The binder covers a mostly helical surface on an Rrf2 family transcriptional regulator from the Chryseobacterium group. The patch combines aromatic rings with small side chains such as threonine, alanine and proline, and includes several lysines and glutamines.

Target sequence: MLIFSHTCQYAIKACIVLATEKRKVGIIDISEVIGTPTAFTSKILQQLTKKQLISSGKGKGGGFYLSDEQFESLTIKDIYENFEGKEVLTSCLLGLKQCSGENPCPIHHLAIAVRENVLIMFQYKIKDLKDLGSVMQMMAVPSDL

Starting minibinder, 71 residues: RYPRRFAGMTAAELKAFLEATPGARFGRQIYRFFIDDDDEDDDDADLSDDQILEALIDALDWAQHFFGTLN

Folding the sequences together gives this model.
């Protein structure tokens, strides 16, 4: 099972584009790089803007960008929680709502190490992802997740 | 341009299809973005219902074509 939904994957890719360009990027250019219909890309970016994770340059020119503060702080976790919510990071892998450290499901303790590594990955800042240029080139080709 | 599998369907028909289809998680997310997003900070706010429906169908056709599924 993939950790990221398709929507979250495209949101992360869009944010990598913004972090790489370090300037305003138009919706058409973002859509071409990540391979999504413009209207769908727009919905993703507007939701990120609404949560103040990215910025929109309304008016003349338009476009989306990371402010200096957003560039320095935006993480995979911020994007993931915007689309998937916080509960997914802490919920039971068997879907049991009562699962906890005090009332564990049968695989709770087995899943701890997996969850901890996912949380470490989620704390990575978009700006610190290695090979940003390589990732941009890879995004021009459809990927199988 | 990818095939228009969902062309001509209404929003209600699309909702019923997506809810009845196992493994349509991505399709349901797309639907919610276009139809259930009534929070109105949207910068492109003057789209008609028909334009919104066409954008939704286009996104669903795109997803179906590239992934072979709406999951």
């Amino acid at each position: 099972m993939l950790i990221f939904s398709h929507t979250c994957q495209y949101a992360i890719k869009a944010c990598i584009v913004l972090a790489t360009e370090k300037r305003k990027v138009g919706i058409i250019d973002i859509s071409e790089v990540i391979g999504t219909p413009t209207a769908f890309t727009s919905k993703i970016l507007q939701q990120l803007t609404k949560k103040q994770l990215i910025s929109s340059g309304k008016g003349k020119g338009g476009g989306f960008y990371l402010s200096d503060e957003q560039f320095e702080s935006l993480t995979i976790k911020d994007i993931y929680e915007n689309f998937e919510g916080k509960e997914v990071l802490t919920s039971c892998l068997l879907g049991l709502k009562q699962c906890s450290g005090e009332n564990p499901c049968p695989i709770h303790h087995l899943a701890i190490a997996v969850r901890e590594n996912v949380l470490i990955m989620f704390q990575y800042k978009i700006k610190d992802l290695k090979d940003l240029g390589s990732v941009m080139q890879m995004m021009a080709v459809p990927s199988d997740l | 341009r990818y095939p228009r599998r969902f062309a001509g369907m209404t929003a209600a028909e699309l909702k019923a299809f997506l809810e009845a289809t196992p493994g349509a998680r991505f399709g349901r997310q797309i639907y919610r973005f276009f139809i259930d997003d009534d929070d109105e900070d949207d910068d492109d706010a003057d789209l008609s219902d028909d334009q919104i429906l066409e954008a939704l169908i286009d996104a669903l056709d795109w997803a179906q074509h590239f992934f072979g599924t709406l999951n």

In the starting design, the binder's second helix laid F26, I30, F33 and F34 across target residues including T7, A39, F40 and K43. Its third helix set W62 and F67 against target Y10, and an acidic loop between the two helices paired with target lysines. All structures and binding outcomes here are computational estimates, and none was measured. Each design was made from, and compared with, the best one so far, called the reference.

The first change, I30M, was predicted to be harmless. Isoleucine rested against target F40, and the more flexible methionine did the same, so either hydrophobic side chain seemed adequate. The starting design remained the reference.

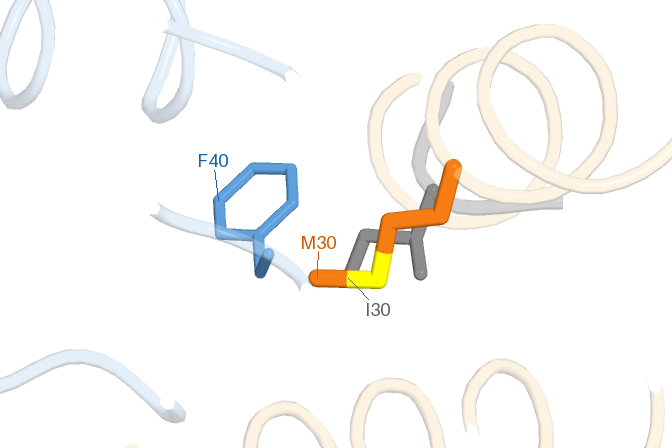
I30M beside target F40, with the old side chain in gray, the new one in orange and target residues in blue. These views use one predicted model apiece and draw its polar contacts as dashes; the text follows the consensus of the predictions, so the two can differ.

With F33L, predicted binding was stronger. Phenylalanine had touched target T7, F40, K43, I44 and F83, whereas leucine kept only F40 and K43. Lost contacts do not explain a gain, but the smaller side chain may have fitted more comfortably. This design became the reference, and L33 was carried forward.

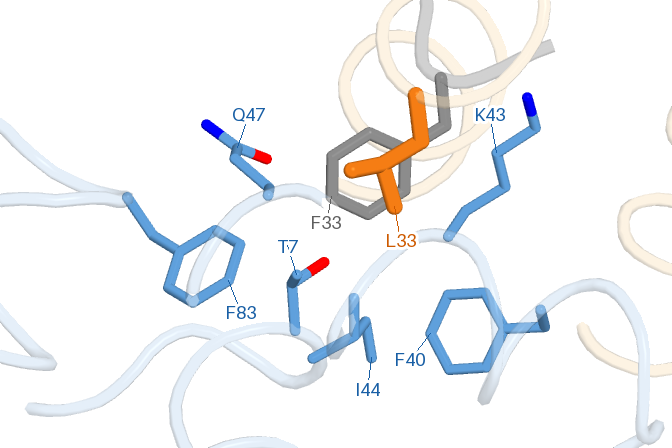
F33L among target T7, F40, K43, I44, Q47 and F83.

F26N was predicted to be very harmful. The ring had lain against target H6, T7 and F40. Asparagine stayed against H6 and formed hydrogen bonds to T7, but it lost F40, and binder Q29 gave up its own hydrogen bond to T7. The new polar bonds probably could not repay the loss of buried nonpolar surface.

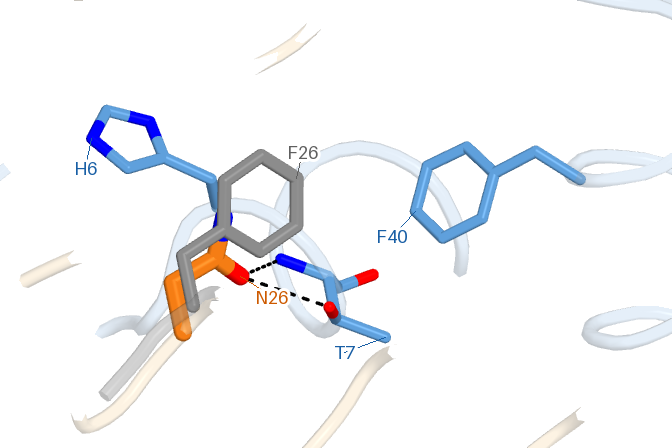
F26N with target H6, T7 and F40.

Farther along the second helix, F34Y made predicted binding much weaker. In the reference, F34 nestled against target A39, F40 and K43. The tyrosine variant could not be placed reliably on the target, so its contacts are unknown. One possibility is that the site had no room for the added hydroxyl.

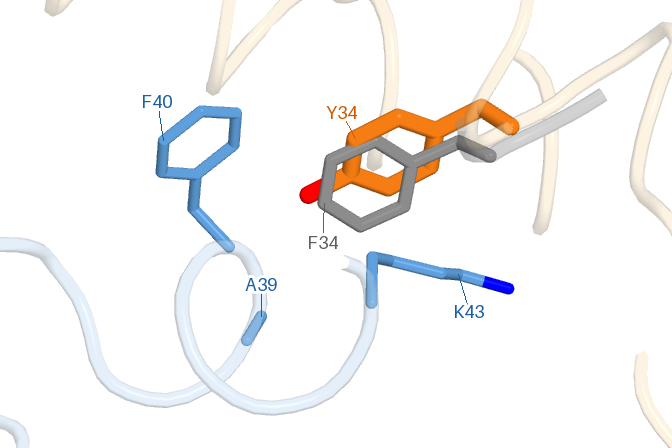
F34Y with target A39, F40 and K43.

The next design combined F26S and F34L, and predicted binding was again far weaker. Both rings that had touched target F40 were gone, one replaced by a small polar group and the other by a branched hydrocarbon. No dependable binding arrangement emerged, and the harm cannot be assigned to either change alone.

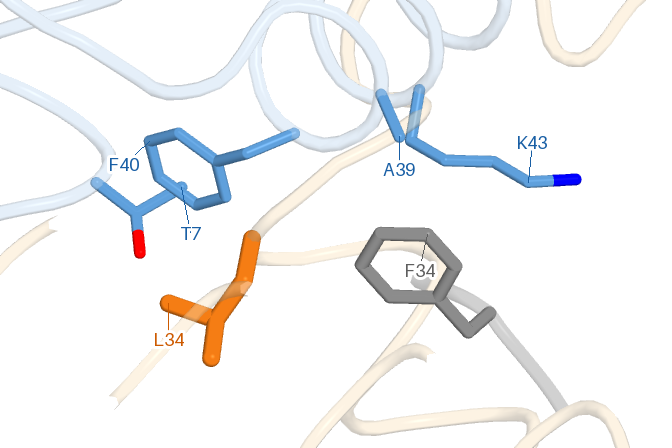
F34L, with the variant laid onto the earlier design's pose, near target T7, A39, F40 and K43.

In the acidic loop, D42N left predicted binding about the same. The aspartate had no consistent target partner in the reference. Asparagine formed a hydrogen bond to target Q46, as did binder D44, but such bonds compete with water and may have added little. The change was not kept.

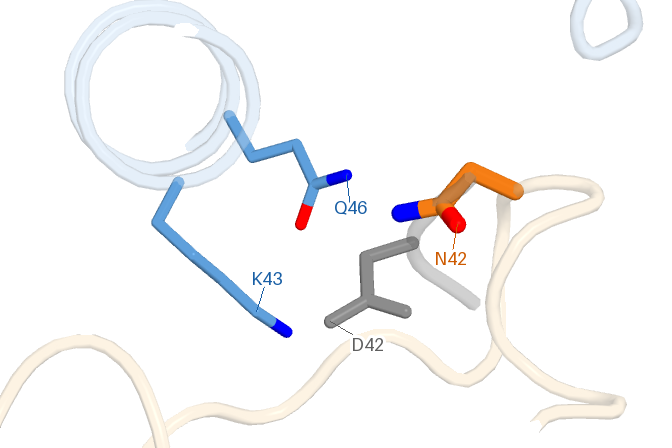
D42N near target K43 and Q46.

D37E, in the same loop, was predicted to be harmless. Aspartate had formed a salt bridge with target K50, while the longer glutamate only grazed target Q47. Binder D38 gained a salt bridge with target K43, perhaps offsetting the loss. The reference stayed as it was.

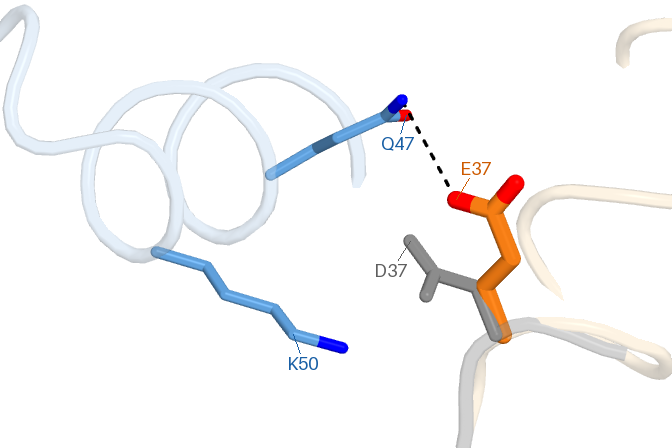
D37E near target Q47 and K50.

On the third helix, W62Y gave much weaker predicted binding. Tryptophan had spanned target Y10, T36, P37 and F40, and with tyrosine the binder's position became uncertain. A single ring was probably too small to cover the same surface.

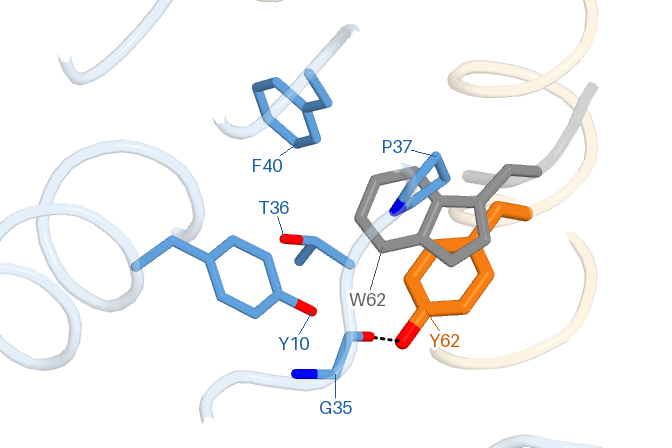
W62Y with target Y10, G35, T36, P37 and F40.

W62I was also predicted to be very harmful. Isoleucine kept the position hydrophobic but removed the broad, flat face that had reached from target Y10 to F40, and no trustworthy complex resulted. Together with the tyrosine result, this suggested that tryptophan's size and shape mattered.

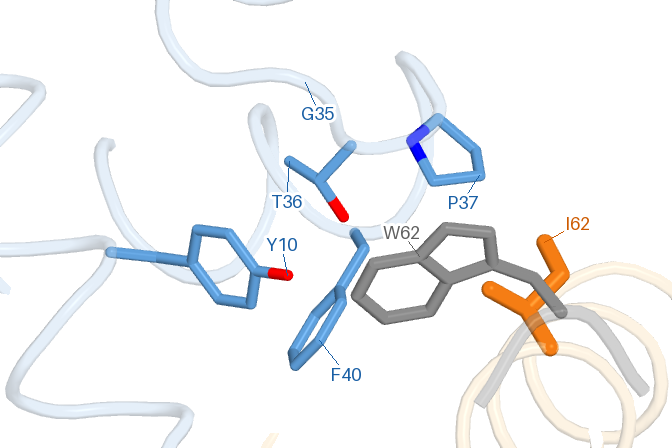
W62I with target Y10, G35, T36, P37 and F40.

Back on the second helix, predicted binding was far weaker with L33Y. Tyrosine retained leucine's contacts with target F40 and K43 and added T7, Q47 and F83. Like the original phenylalanine, it touched more of the target than leucine yet fared worse. A ring may have crowded the site, and burying a hydroxyl may have added a further cost.

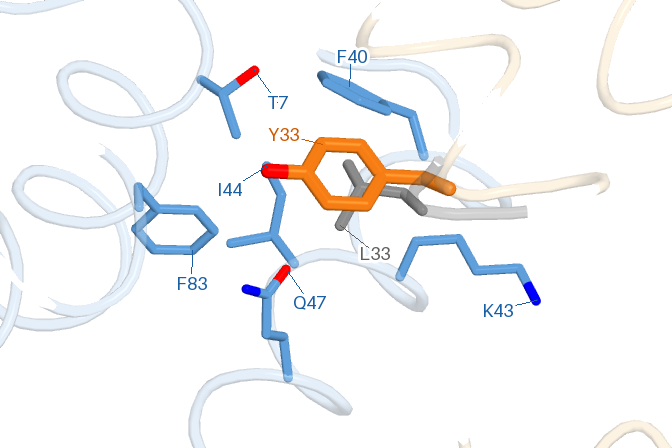
L33Y among target T7, F40, K43, I44, Q47 and F83.

F34V was predicted to do considerable harm. Valine was probably too short to replace the ring against target A39, F40 and K43, and it is also less suited to a helix. The design had no reliable placement from which to check this.

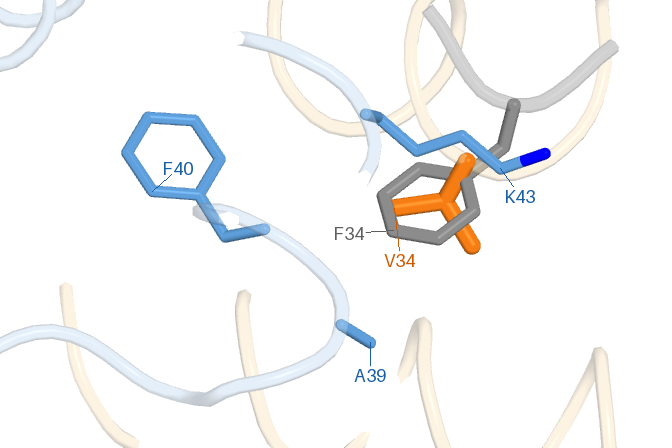
F34V with target A39, F40 and K43.

Pairing F26L with F34E made predicted binding much weaker. Leucine replaced the ring beside target H6, T7 and F40, while glutamate put a charge where the other ring had met A39, F40 and K43. The bound arrangement was uncertain, and either change, or both, could have been responsible.

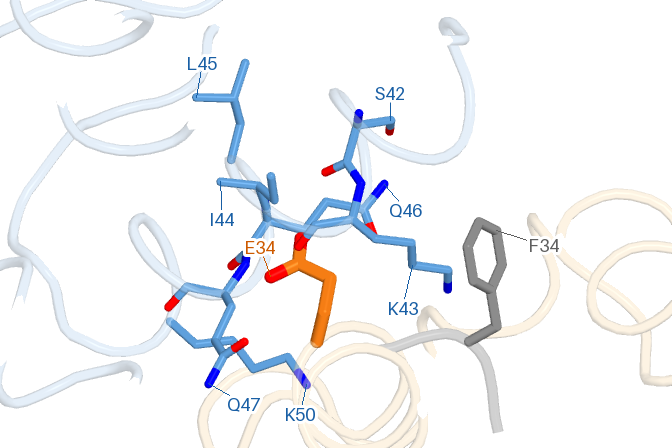
F34E, with the variant laid onto the earlier design's pose, near target S42 through Q47 and K50.

F67H, on the third helix, was predicted to be helpful. Histidine preserved phenylalanine's packing against target H6 and Y10 and added a hydrogen bond to Y10. Elsewhere, binder F26 reached Y10, and binder W62 formed a hydrogen bond to the backbone of target G35. Histidine plausibly suited this spot because it supplied a polar partner while remaining a flat ring. The design, carrying L33 and H67, became the reference.

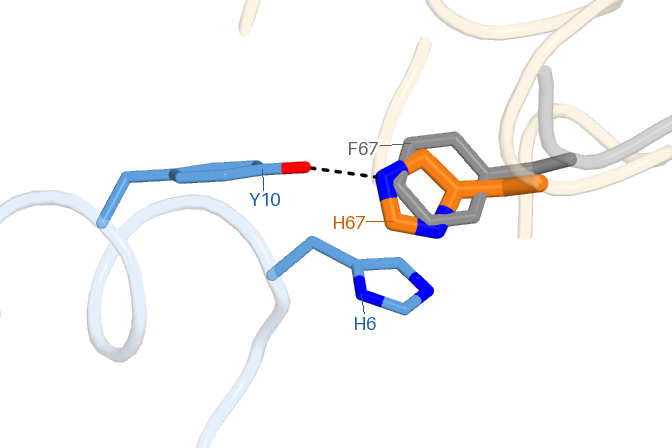
F67H beside target H6 and Y10.

Predicted binding was essentially unchanged by D44F. This loop aspartate had lacked a stable target contact, and phenylalanine settled against target A39, S42 and K43. The cost of pinning down a flexible loop may have cancelled the extra packing. The change was not carried forward.

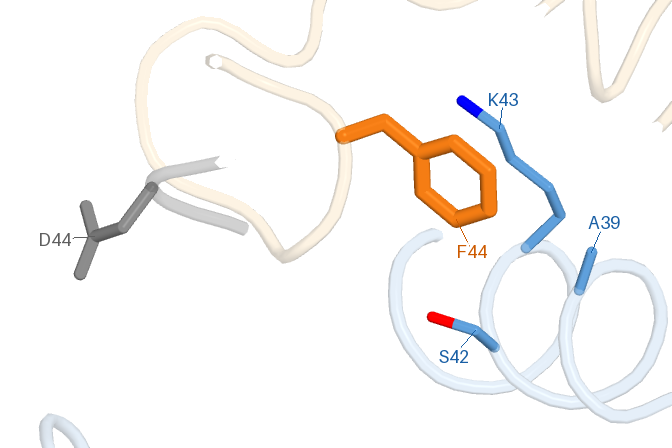
D44F, with the old binder laid onto the new pose, near target A39, S42 and K43.

A55L, on the third helix, was predicted to be harmless. Alanine had only brushed target A39, and leucine made fuller contact with it, while binder W62 lost its hydrogen bond to the backbone of target G35. The two effects may have balanced, and the reference kept A55.

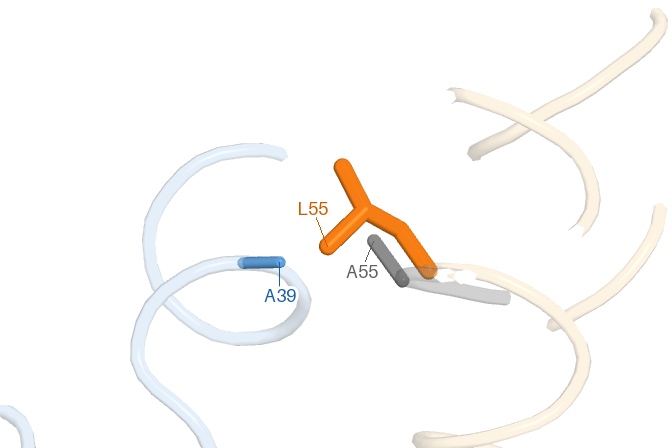
A55L beside target A39.

When R25S and F66R were made together, predicted binding was stronger. On the second helix, R25 had formed a salt bridge with target E84, and serine found no lasting partner. On the third, F66 had made no consistent target contact, and arginine only skimmed target Y10 and S143. These contacts do not explain the gain, and neither change was tried alone. Both entered the reference.

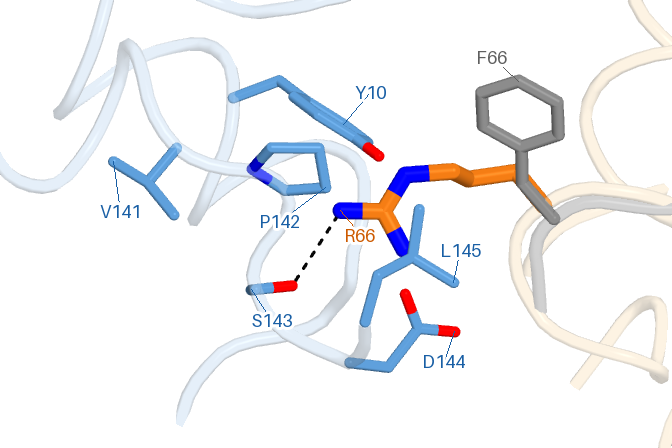
F66R near target Y10 and the stretch from V141 to L145.

That design was the best overall. It carried R25S, F33L, F66R and F67H, its interface was confidently modelled, and its predicted binding was much stronger than that of the starting design.

Final sequence: RYPRRFAGMTAAELKAFLEATPGASFGRQIYRLFIDDDDEDDDDADLSDDQILEALIDALDWAQHRHGTLN

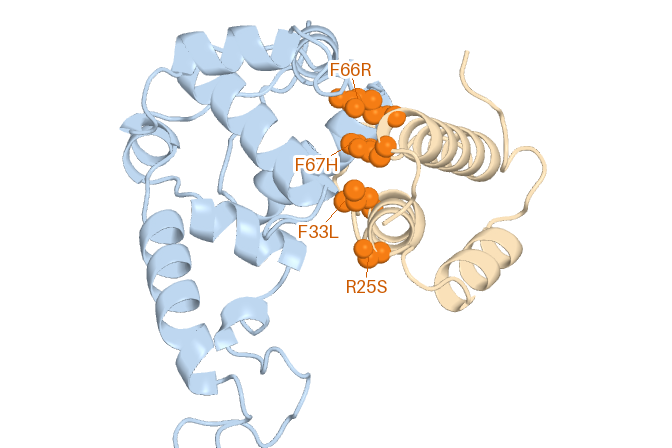
The whole final complex, with the target in pale blue, the binder in pale orange and side chains that differ from the start as orange spheres.

For this target, the predictions favor a hydrophobic binder face gathered around target F40. Binder F26, F34 and W62 appear to carry the interface, since every design that replaced one of them fared far worse. That argues against a small polar residue at 26, and against even tyrosine at 34 or 62. Binder position 30 accepts isoleucine or methionine, while position 33 does better with leucine than with a ring, especially tyrosine. At binder position 67, the predictions prefer histidine, which can both pack against target Y10 and hydrogen bond to it.

Around this core, binder S25 and R66 are favored as a pair, and the salt bridge to target E84 appears dispensable in that setting. The acidic loop complements target K43 and K50, but extra contacts from that loop or from binder position 55 brought no predicted benefit. The predictions favor preserving the aromatic anchors and fitting the side chains around them over simply touching more of the target.